Client: An arginine juts out among leucines on a helical face of my target, a polymerase beta nucleotidyltransferase domain-containing protein from Gammaproteobacteria.

The target sequence: MKDSIAIQDALVELATHDENIAVLWLYGSRAKGTATARSDYDLAVAFRTFEKDPLERRLRPELLAQVWQDALGLAEDKLSLVDINLAPLPLAHAIIRTGRVLLANDRMRLIREEQRIGSMWEIDHLYHQRHFA

The starting minibinder, 71 residues long: SMSYEDLKFLLVKKQARFVRKNGAKISSDEEMIKEFRKIFEEVVKDSSGFSEEELEELFEEAVKVVFRKMQ

Modelled complex:
């Protein structure tokens, strides 16, 4: 099995050559520096294109994870990919706040996602304070 | 329990992986469909609340999606 640095570099290389990937984040234990060699890779992706079909939209990150695992010789459950636009708000917020940007093929998209998620978080936080505090 | 759409998602995901790992070794669409049937049976074996007709429709829909992705 390749070491963690080699796997991360290979992931970035694969993502760099995929025209439909605008941004790739690493989050979870590997982004926080608490991972072991056996830890999974928690990844988030912003895709360039909008997928209008609900099944295809749901499948897209999952099938990409399968492709990457096969390309890198990793076990089936070693990569976890989430589409940033489908992530539950708490997870999306954690990704932009504590995650690490591995690749930004489209820096404007990165900025827009940070602004969108940050704004949604502020609205949700203010609503909760005013209604339940 | 899994919904119809959840079963379809899981089924397509497993069938697509099968094609990626084994597709070069499968010589015909008929042979591929037989393998897809095996995966289908495993996925739905513990499902409940669906008629045999509904499950066959699920299989046909999933196969169409997977074949389209093979293009």
């Amino acid at each position: 099995m390749k070491d963690s640095i080699a796997i991360q570099d290979a992931l970035v290389e694969l993502a760099t050559h995929d025209e439909n990937i605008a941004v790739l984040w690493l989050y979870g234990s590997r982004a926080k520096g608490t991972a072991t060699a056996r830890s999974d890779y928690d990844l988030a992706v912003a895709f360039r294109t909008f997928e209008k079909d609900p099944l295809e939209r749901r499948l897209r990150p999952e099938l990409l994870a399968q492709v990457w695992q096969d390309a890198l010789g990793l076990a089936e459950d070693k990569l976890s990919l989430v589409d940033i636009n489908l992530a539950p708000l708490p997870l999306a917020h954690a990704i932009i706040r504590t995650g690490r940007v591995l690749l930004a093929n489209d820096r404007m998209r990165l900025i827009r996602e940070e602004q969108r998620i940050g704004s949604m978080w502020e609205i949700d936080h203010l609503y909760h304070q005013r209604h339940f505090a | 329990s899994m919904s119809y759409e959840d079963l379809k998602f899981l089924l397509v995901k497993k069938q697509a992986r099968f094609v990626r790992k084994n597709g070069a070794k499968i010589s015909s669409d008929e042979e591929m469909i037989k393998e897809f049937r095996k995966i289908f049976e495993e996925v739905v074996k513990d499902s409940s609340g669906f008629s045999e007709e509904e499950l066959e429709e699920l299989f046909e829909e999933a196969v169409k999606v997977v074949f389209r992705k093979m293009q």

How do they meet?

Consultant: Every structure and every shift in binding here comes from computation, not measurement. On binder helix 1, K8, F9 and V12 cover the target's L55 and L59, while D6 pairs with that arginine, R58. Further along, the binder's K13 pairs with target E62, R17 with D70 and E76, and R20 with D70. From helix 3, R68 and K69 reach target E56. Each design is compared with the parent sequence, meaning the best so far.

Client: How does R to L at position 17 alter the way the binder recognises the target?

Consultant: Predicted recognition worsens. Leucine still lies against target Q66, but has no charge to sustain the salt bridges to D70 and E76, which probably explains the decline. The binder's K13 also loses its backbone hydrogen bond to target Q66, while gaining contact with L59.

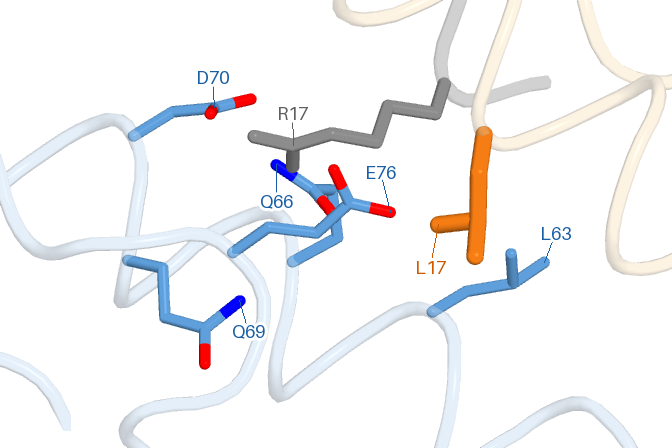
R to L at position 17 near Q66, D70 and E76, with the old side chain gray, the new one orange and target residues blue. Only one of the repeated predictions is pictured each time, with dashes for its possible hydrogen bonds; the discussion ignores those that don't recur across predictions.

Client: What's the verdict on F to R at position 9?

Consultant: Unfavourable, with much weaker predicted binding. The binder's F9 nestles among target L55, R58, L59 and E62, whereas this design has no reliable placement. A positive charge presumably sits badly beside leucines and another arginine.

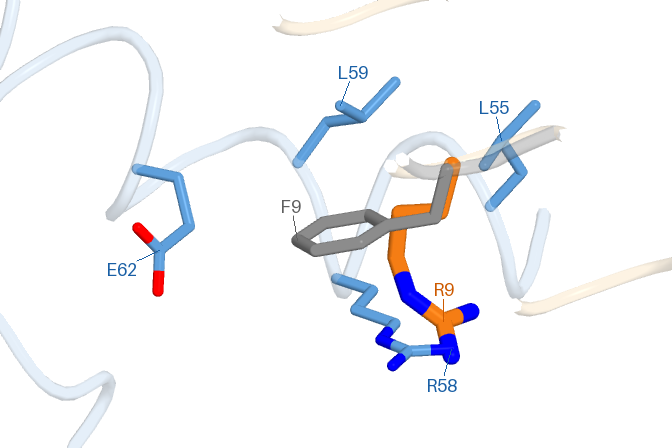
F to R at position 9, overlaid on the parent's pose, with target L55, R58, L59 and E62.

Client: Is binding gained or reduced with R to N at position 20?

Consultant: Sharply reduced, in the prediction. The binder's R20 lies along target Q66 and V67, hydrogen bonds to Q66 and forms a salt bridge with D70. Asparagine manages only a hydrogen bond to D70. New contact between binder A16 and target L63 apparently cannot replace arginine's reach and charge.

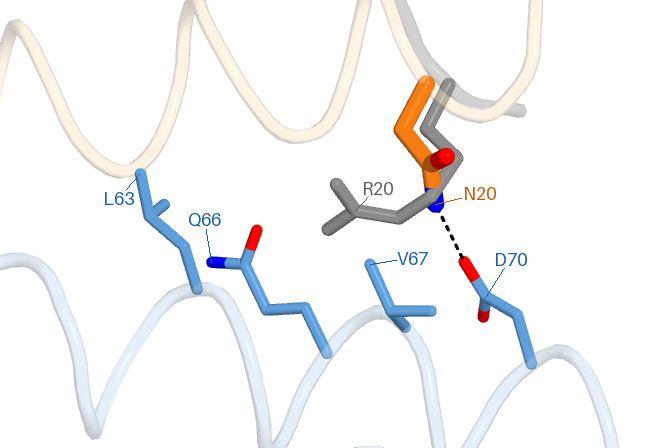
R to N at position 20, with target L63, Q66, V67 and D70.

Client: True or false: R to E at position 20 would outperform the parent sequence.

Consultant: False, it is expected to underperform badly. The arginine's contacts vanish, and glutamate puts a negative charge near target D70, so attraction likely turns into repulsion. The backbone hydrogen bond between binder K13 and target Q66 goes too.

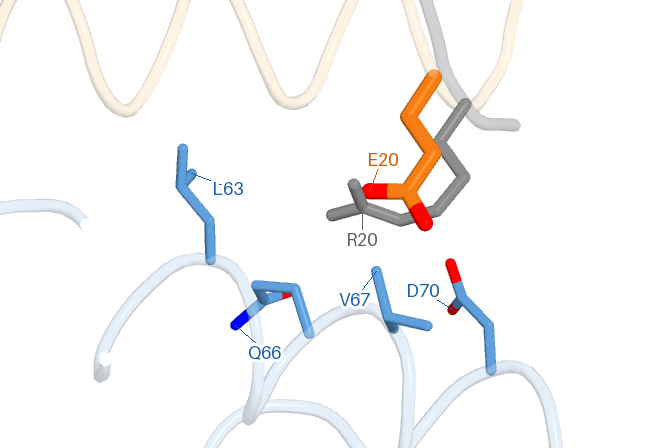
R to E at position 20, with target Q66, V67 and D70.

Client: With F to K at position 9 and V to S at position 65, is binding tighter or looser?

Consultant: Far looser, as modelled. No dependable bound arrangement emerges. Lysine puts charge where F9 covers the target's leucines, a plausible cause, while V65 on binder helix 3 only grazes target L55 and E56. Still, neither mutation is tested alone.

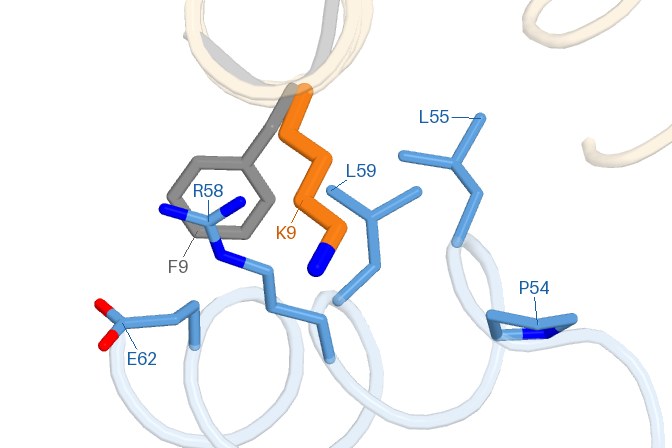
F to K at position 9, overlaid on the parent's pose, with target L55, R58, L59 and E62.

Client: Does the design with E to Y at position 5 bind less or more avidly?

Consultant: Much less avidly, by prediction. The binder's E5 hardly reaches target R58, while tyrosine rests against both L55 and R58. Elsewhere, binder R17 loses its packing against target Q66, but the contacts don't readily explain so large a drop.

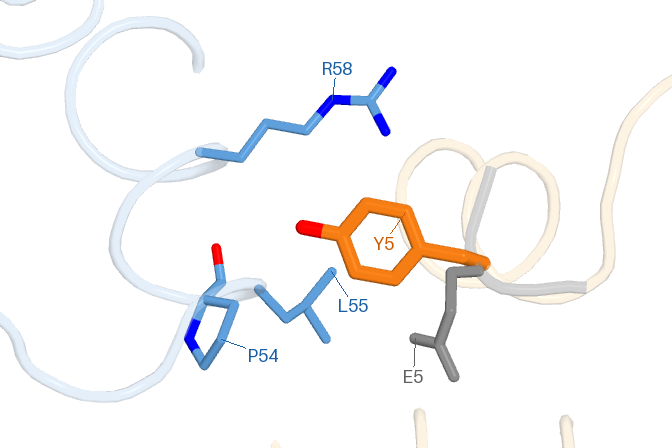
E to Y at position 5, with target P54, L55 and R58.

Client: How does F to Y at position 9 alter recognition?

Consultant: Computed recognition worsens. The ring keeps its contacts with target L55, R58 and L59 but loses E62. The added hydroxyl may be awkward to accommodate in this partly greasy spot.

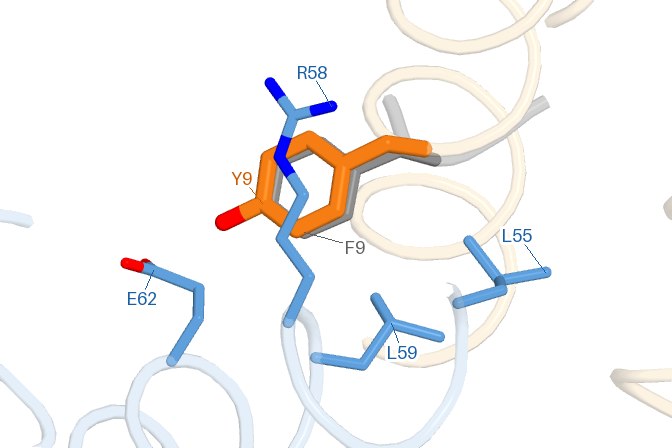
F to Y at position 9, with target L55, R58, L59 and E62.

Client: What's the verdict on V to W at position 12 with R to H at position 17?

Consultant: Unfavourable, with far weaker binding expected. The design cannot be placed with any certainty. Tryptophan may crowd target L59, where valine fits, and the shorter, mostly neutral histidine is unlikely to keep the bridges to target D70 and E76. Either or both could be responsible.

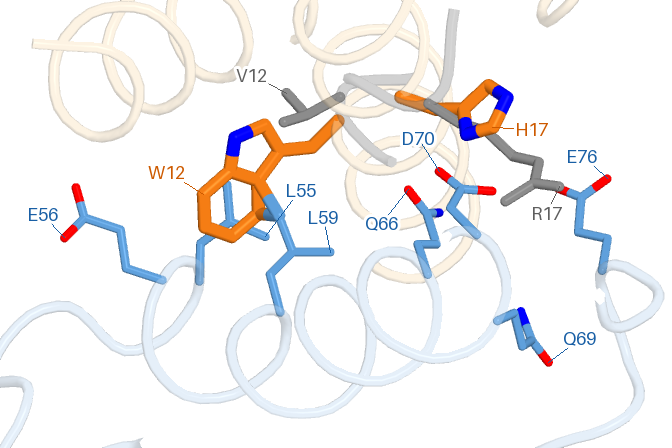
V to W at position 12 and R to H at position 17, with target L59, Q66, D70 and E76.

Client: Is binding gained or reduced with F to V at position 9 and K to R at position 21?

Consultant: Gained, according to the prediction, so this becomes the parent sequence. Valine keeps nonpolar contact with target R58 and L59, though it gives up L55 and E62. Where binder K21 only brushes target D70, R21 forms a salt bridge, and binder R17 now bridges to E76 alone. The new pairing may drive the gain, but the two mutations' effects cannot be separated.

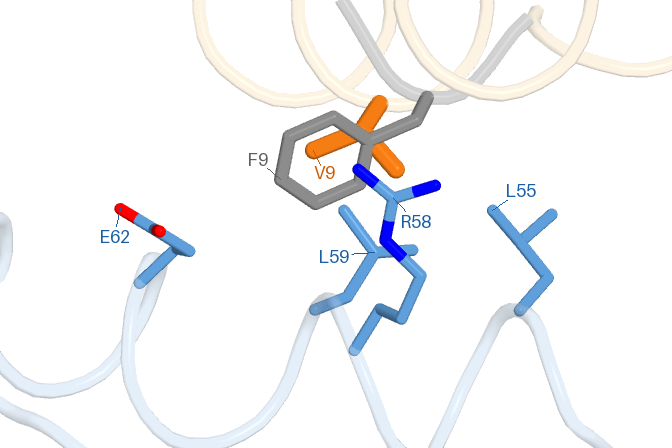
F to V at position 9, with target L55, R58, L59 and E62.

Client: True or false: R to L at position 17 with R to N at position 20 would outperform this new parent sequence.

Consultant: False, it is predicted to fall far short. No credible complex appears. The mutations remove the arginines that pair with target E76 and D70 and lie against Q66. Each also hurts alone in the starting design, and binder R21 seemingly cannot cover for them.

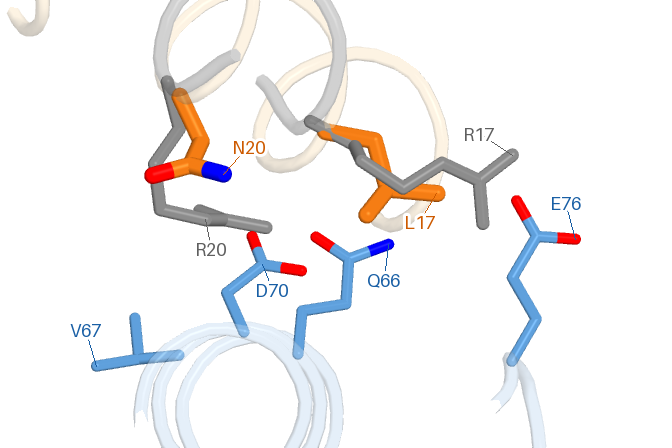
R to L at position 17 and R to N at position 20, overlaid on the parent's pose, with target Q66, D70 and E76.

Client: Does R to I at both positions 17 and 68 make binding tighter or looser?

Consultant: Much looser, as computed. The binder's placement becomes uncertain. In the parent sequence, R17 pairs with target E76 and R68 with target E56. Isoleucine can form neither salt bridge, though each loss's share is unknown.

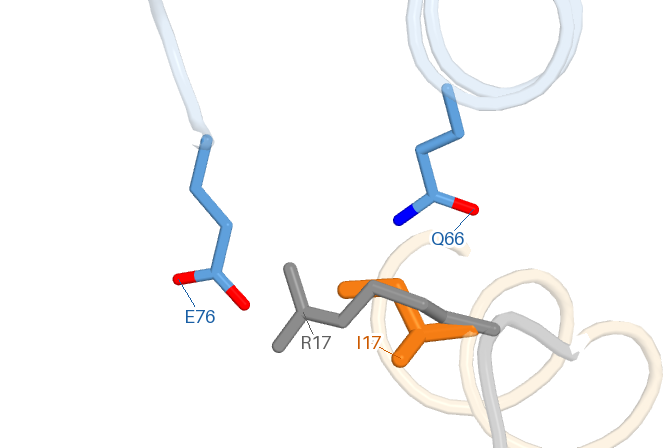
R to I at position 17, overlaid on the parent's pose, with target Q66 and E76.

Client: With D to E at position 6, does it bind less or more avidly?

Consultant: Far less avidly, the prediction says. The binder's D6 forms a salt bridge with target R58, which glutamate scarcely touches. The charge is the same, so the extra methylene probably carries the carboxylate out of position.

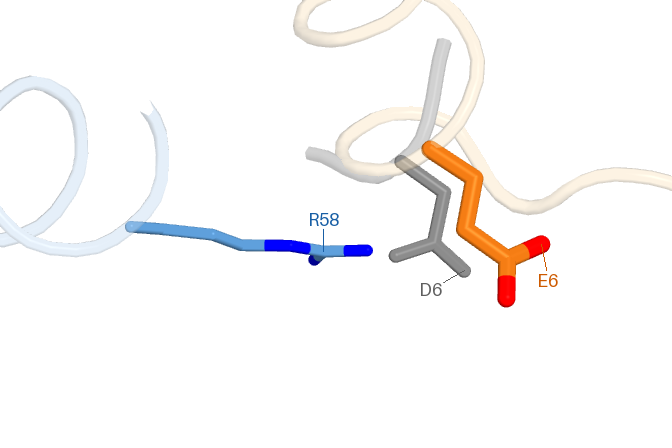
D to E at position 6, with target R58.

Client: How does E to F at position 5 alter recognition?

Consultant: Predicted recognition improves, and the mutation joins the parent sequence. Glutamate merely skims target R58, whereas phenylalanine settles against P54, L55 and R58, plausibly extending the nonpolar interface. Tyrosine's poor showing here could reflect its hydroxyl or its different background, which has F9 and K21, so a ring alone is no guarantee.

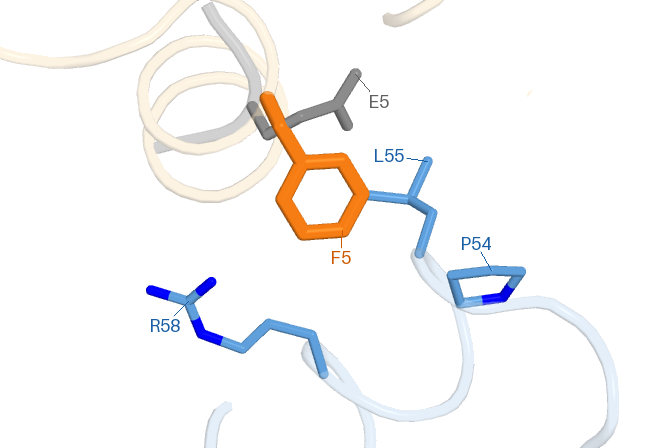
E to F at position 5, with target P54, L55 and R58.

Client: What's the verdict on R to F at position 20?

Consultant: Unfavourable, with modelled binding greatly weakened. There is no trustworthy structure to inspect. Phenylalanine offers bulk, but cannot reproduce arginine's hydrogen bond to target Q66 or salt bridge to D70, which likely accounts for the loss.

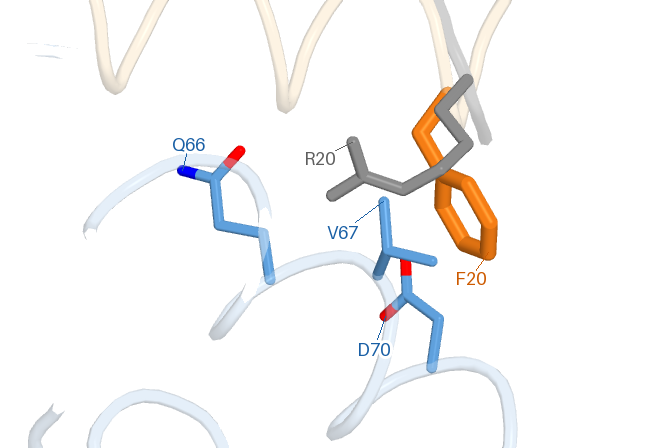
R to F at position 20, overlaid on the parent's pose, with target Q66, V67 and D70.

Client: Is binding gained or reduced with R to F at position 20 plus R to K at position 68?

Consultant: Heavily reduced, by prediction, and the binding arrangement is unresolved. Binder R68 has only a glancing contact with target E56 in this parent sequence, and lysine keeps its charge. The mutation at position 20 is enough by itself to cause a large drop.

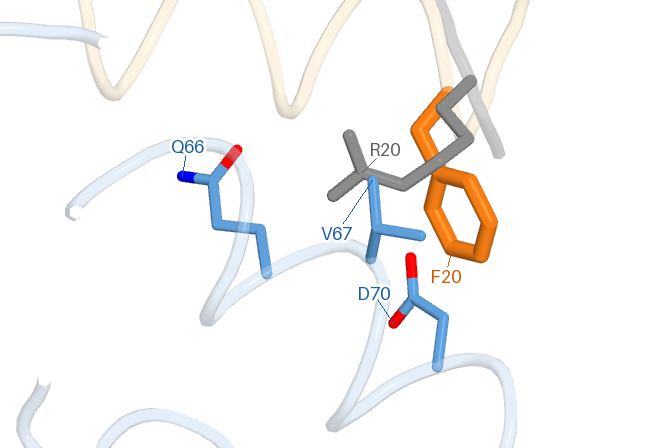
R to F at position 20, superimposed on the parent's pose, beside target Q66, V67 and D70.

Client: True or false: R to F at position 20 with V to M at position 65 would outperform the parent sequence.

Consultant: False, it is expected to do far worse. Binder V65 sits at the fringe of target L55 and E56. Methionine could in principle reach further, but no convincing complex forms, and nothing suggests it offsets losing R20's hold on target Q66 and D70.

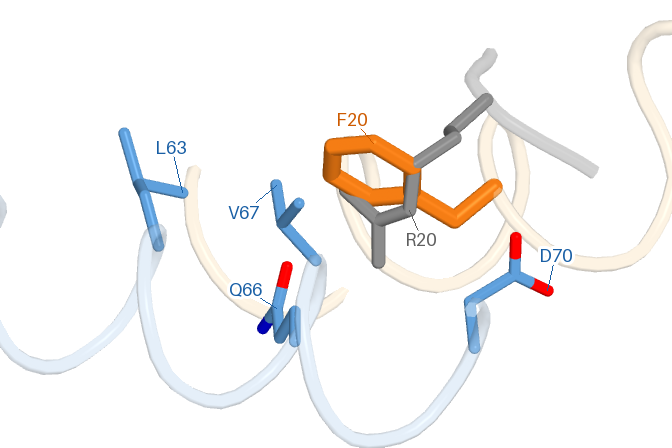
R to F at position 20, with target L63, Q66, V67 and D70.

Client: Is binding tighter or looser with R to T at position 20 and R to N at position 21?

Consultant: Far looser, as predicted, with no clear position for the binder. Both arginines form salt bridges with target D70, and short, neutral replacements probably leave that carboxylate without a charged partner.

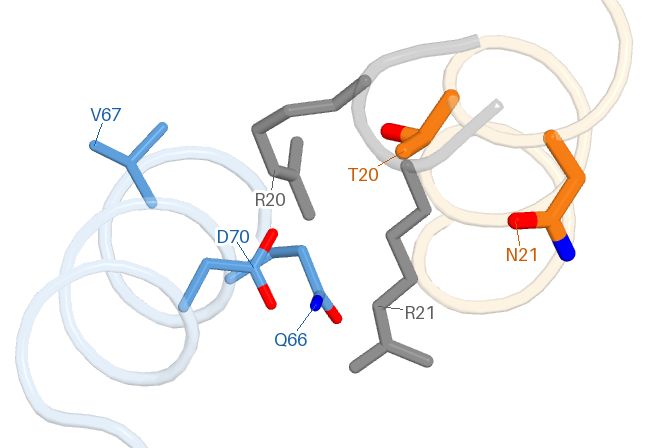
R to T at position 20 and R to N at position 21, with target Q66, V67 and D70.

Client: Which design is best overall?

Consultant: The one carrying E to F at position 5, F to V at position 9 and K to R at position 21. It is predicted to bind better than the start, and its interface is modelled with confidence.

Its sequence: SMSYFDLKVLLVKKQARFVRRNGAKISSDEEMIKEFRKIFEEVVKDSSGFSEEELEELFEEAVKVVFRKMQ

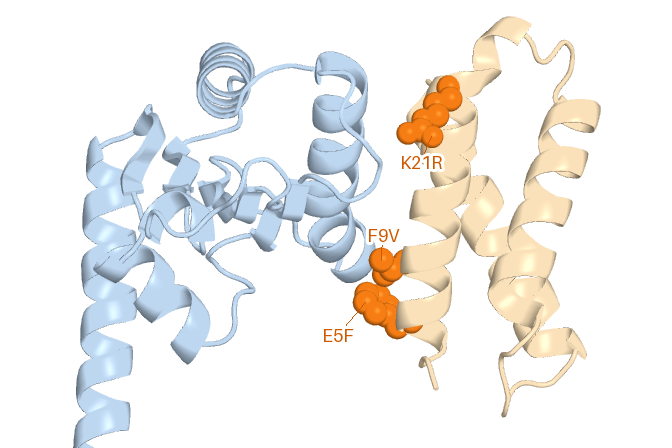
The whole final complex, with the target pale blue, the binder pale orange and side chains that differ from the start as orange spheres.

Client: So what does this target want from a binder?

Consultant: The predictions favour a helix 1 that matches two kinds of surface. Against the target's P54, L55, L59 and the stem of R58, they favour nonpolar side chains: the binder's F5, V9 and V12, with V9 supported only alongside R21. Next to these, the short acidic D6 pairs with target R58.

Against the target's acidic stretch, they favour long, positive side chains: binder K13 for E62, R17 for E76, and R20 and R21 for D70. R20 also engages target Q66 and V67, and every replacement tried fares far worse. On helix 3, K69 meets target E56 and L63, though, like K13, it is never varied.

The things to avoid are neutral replacements for R17, neutral or acidic ones for R20, a longer acid at position 6, positive charge at position 9, and tyrosine at position 5 or 9, at least in the starting background.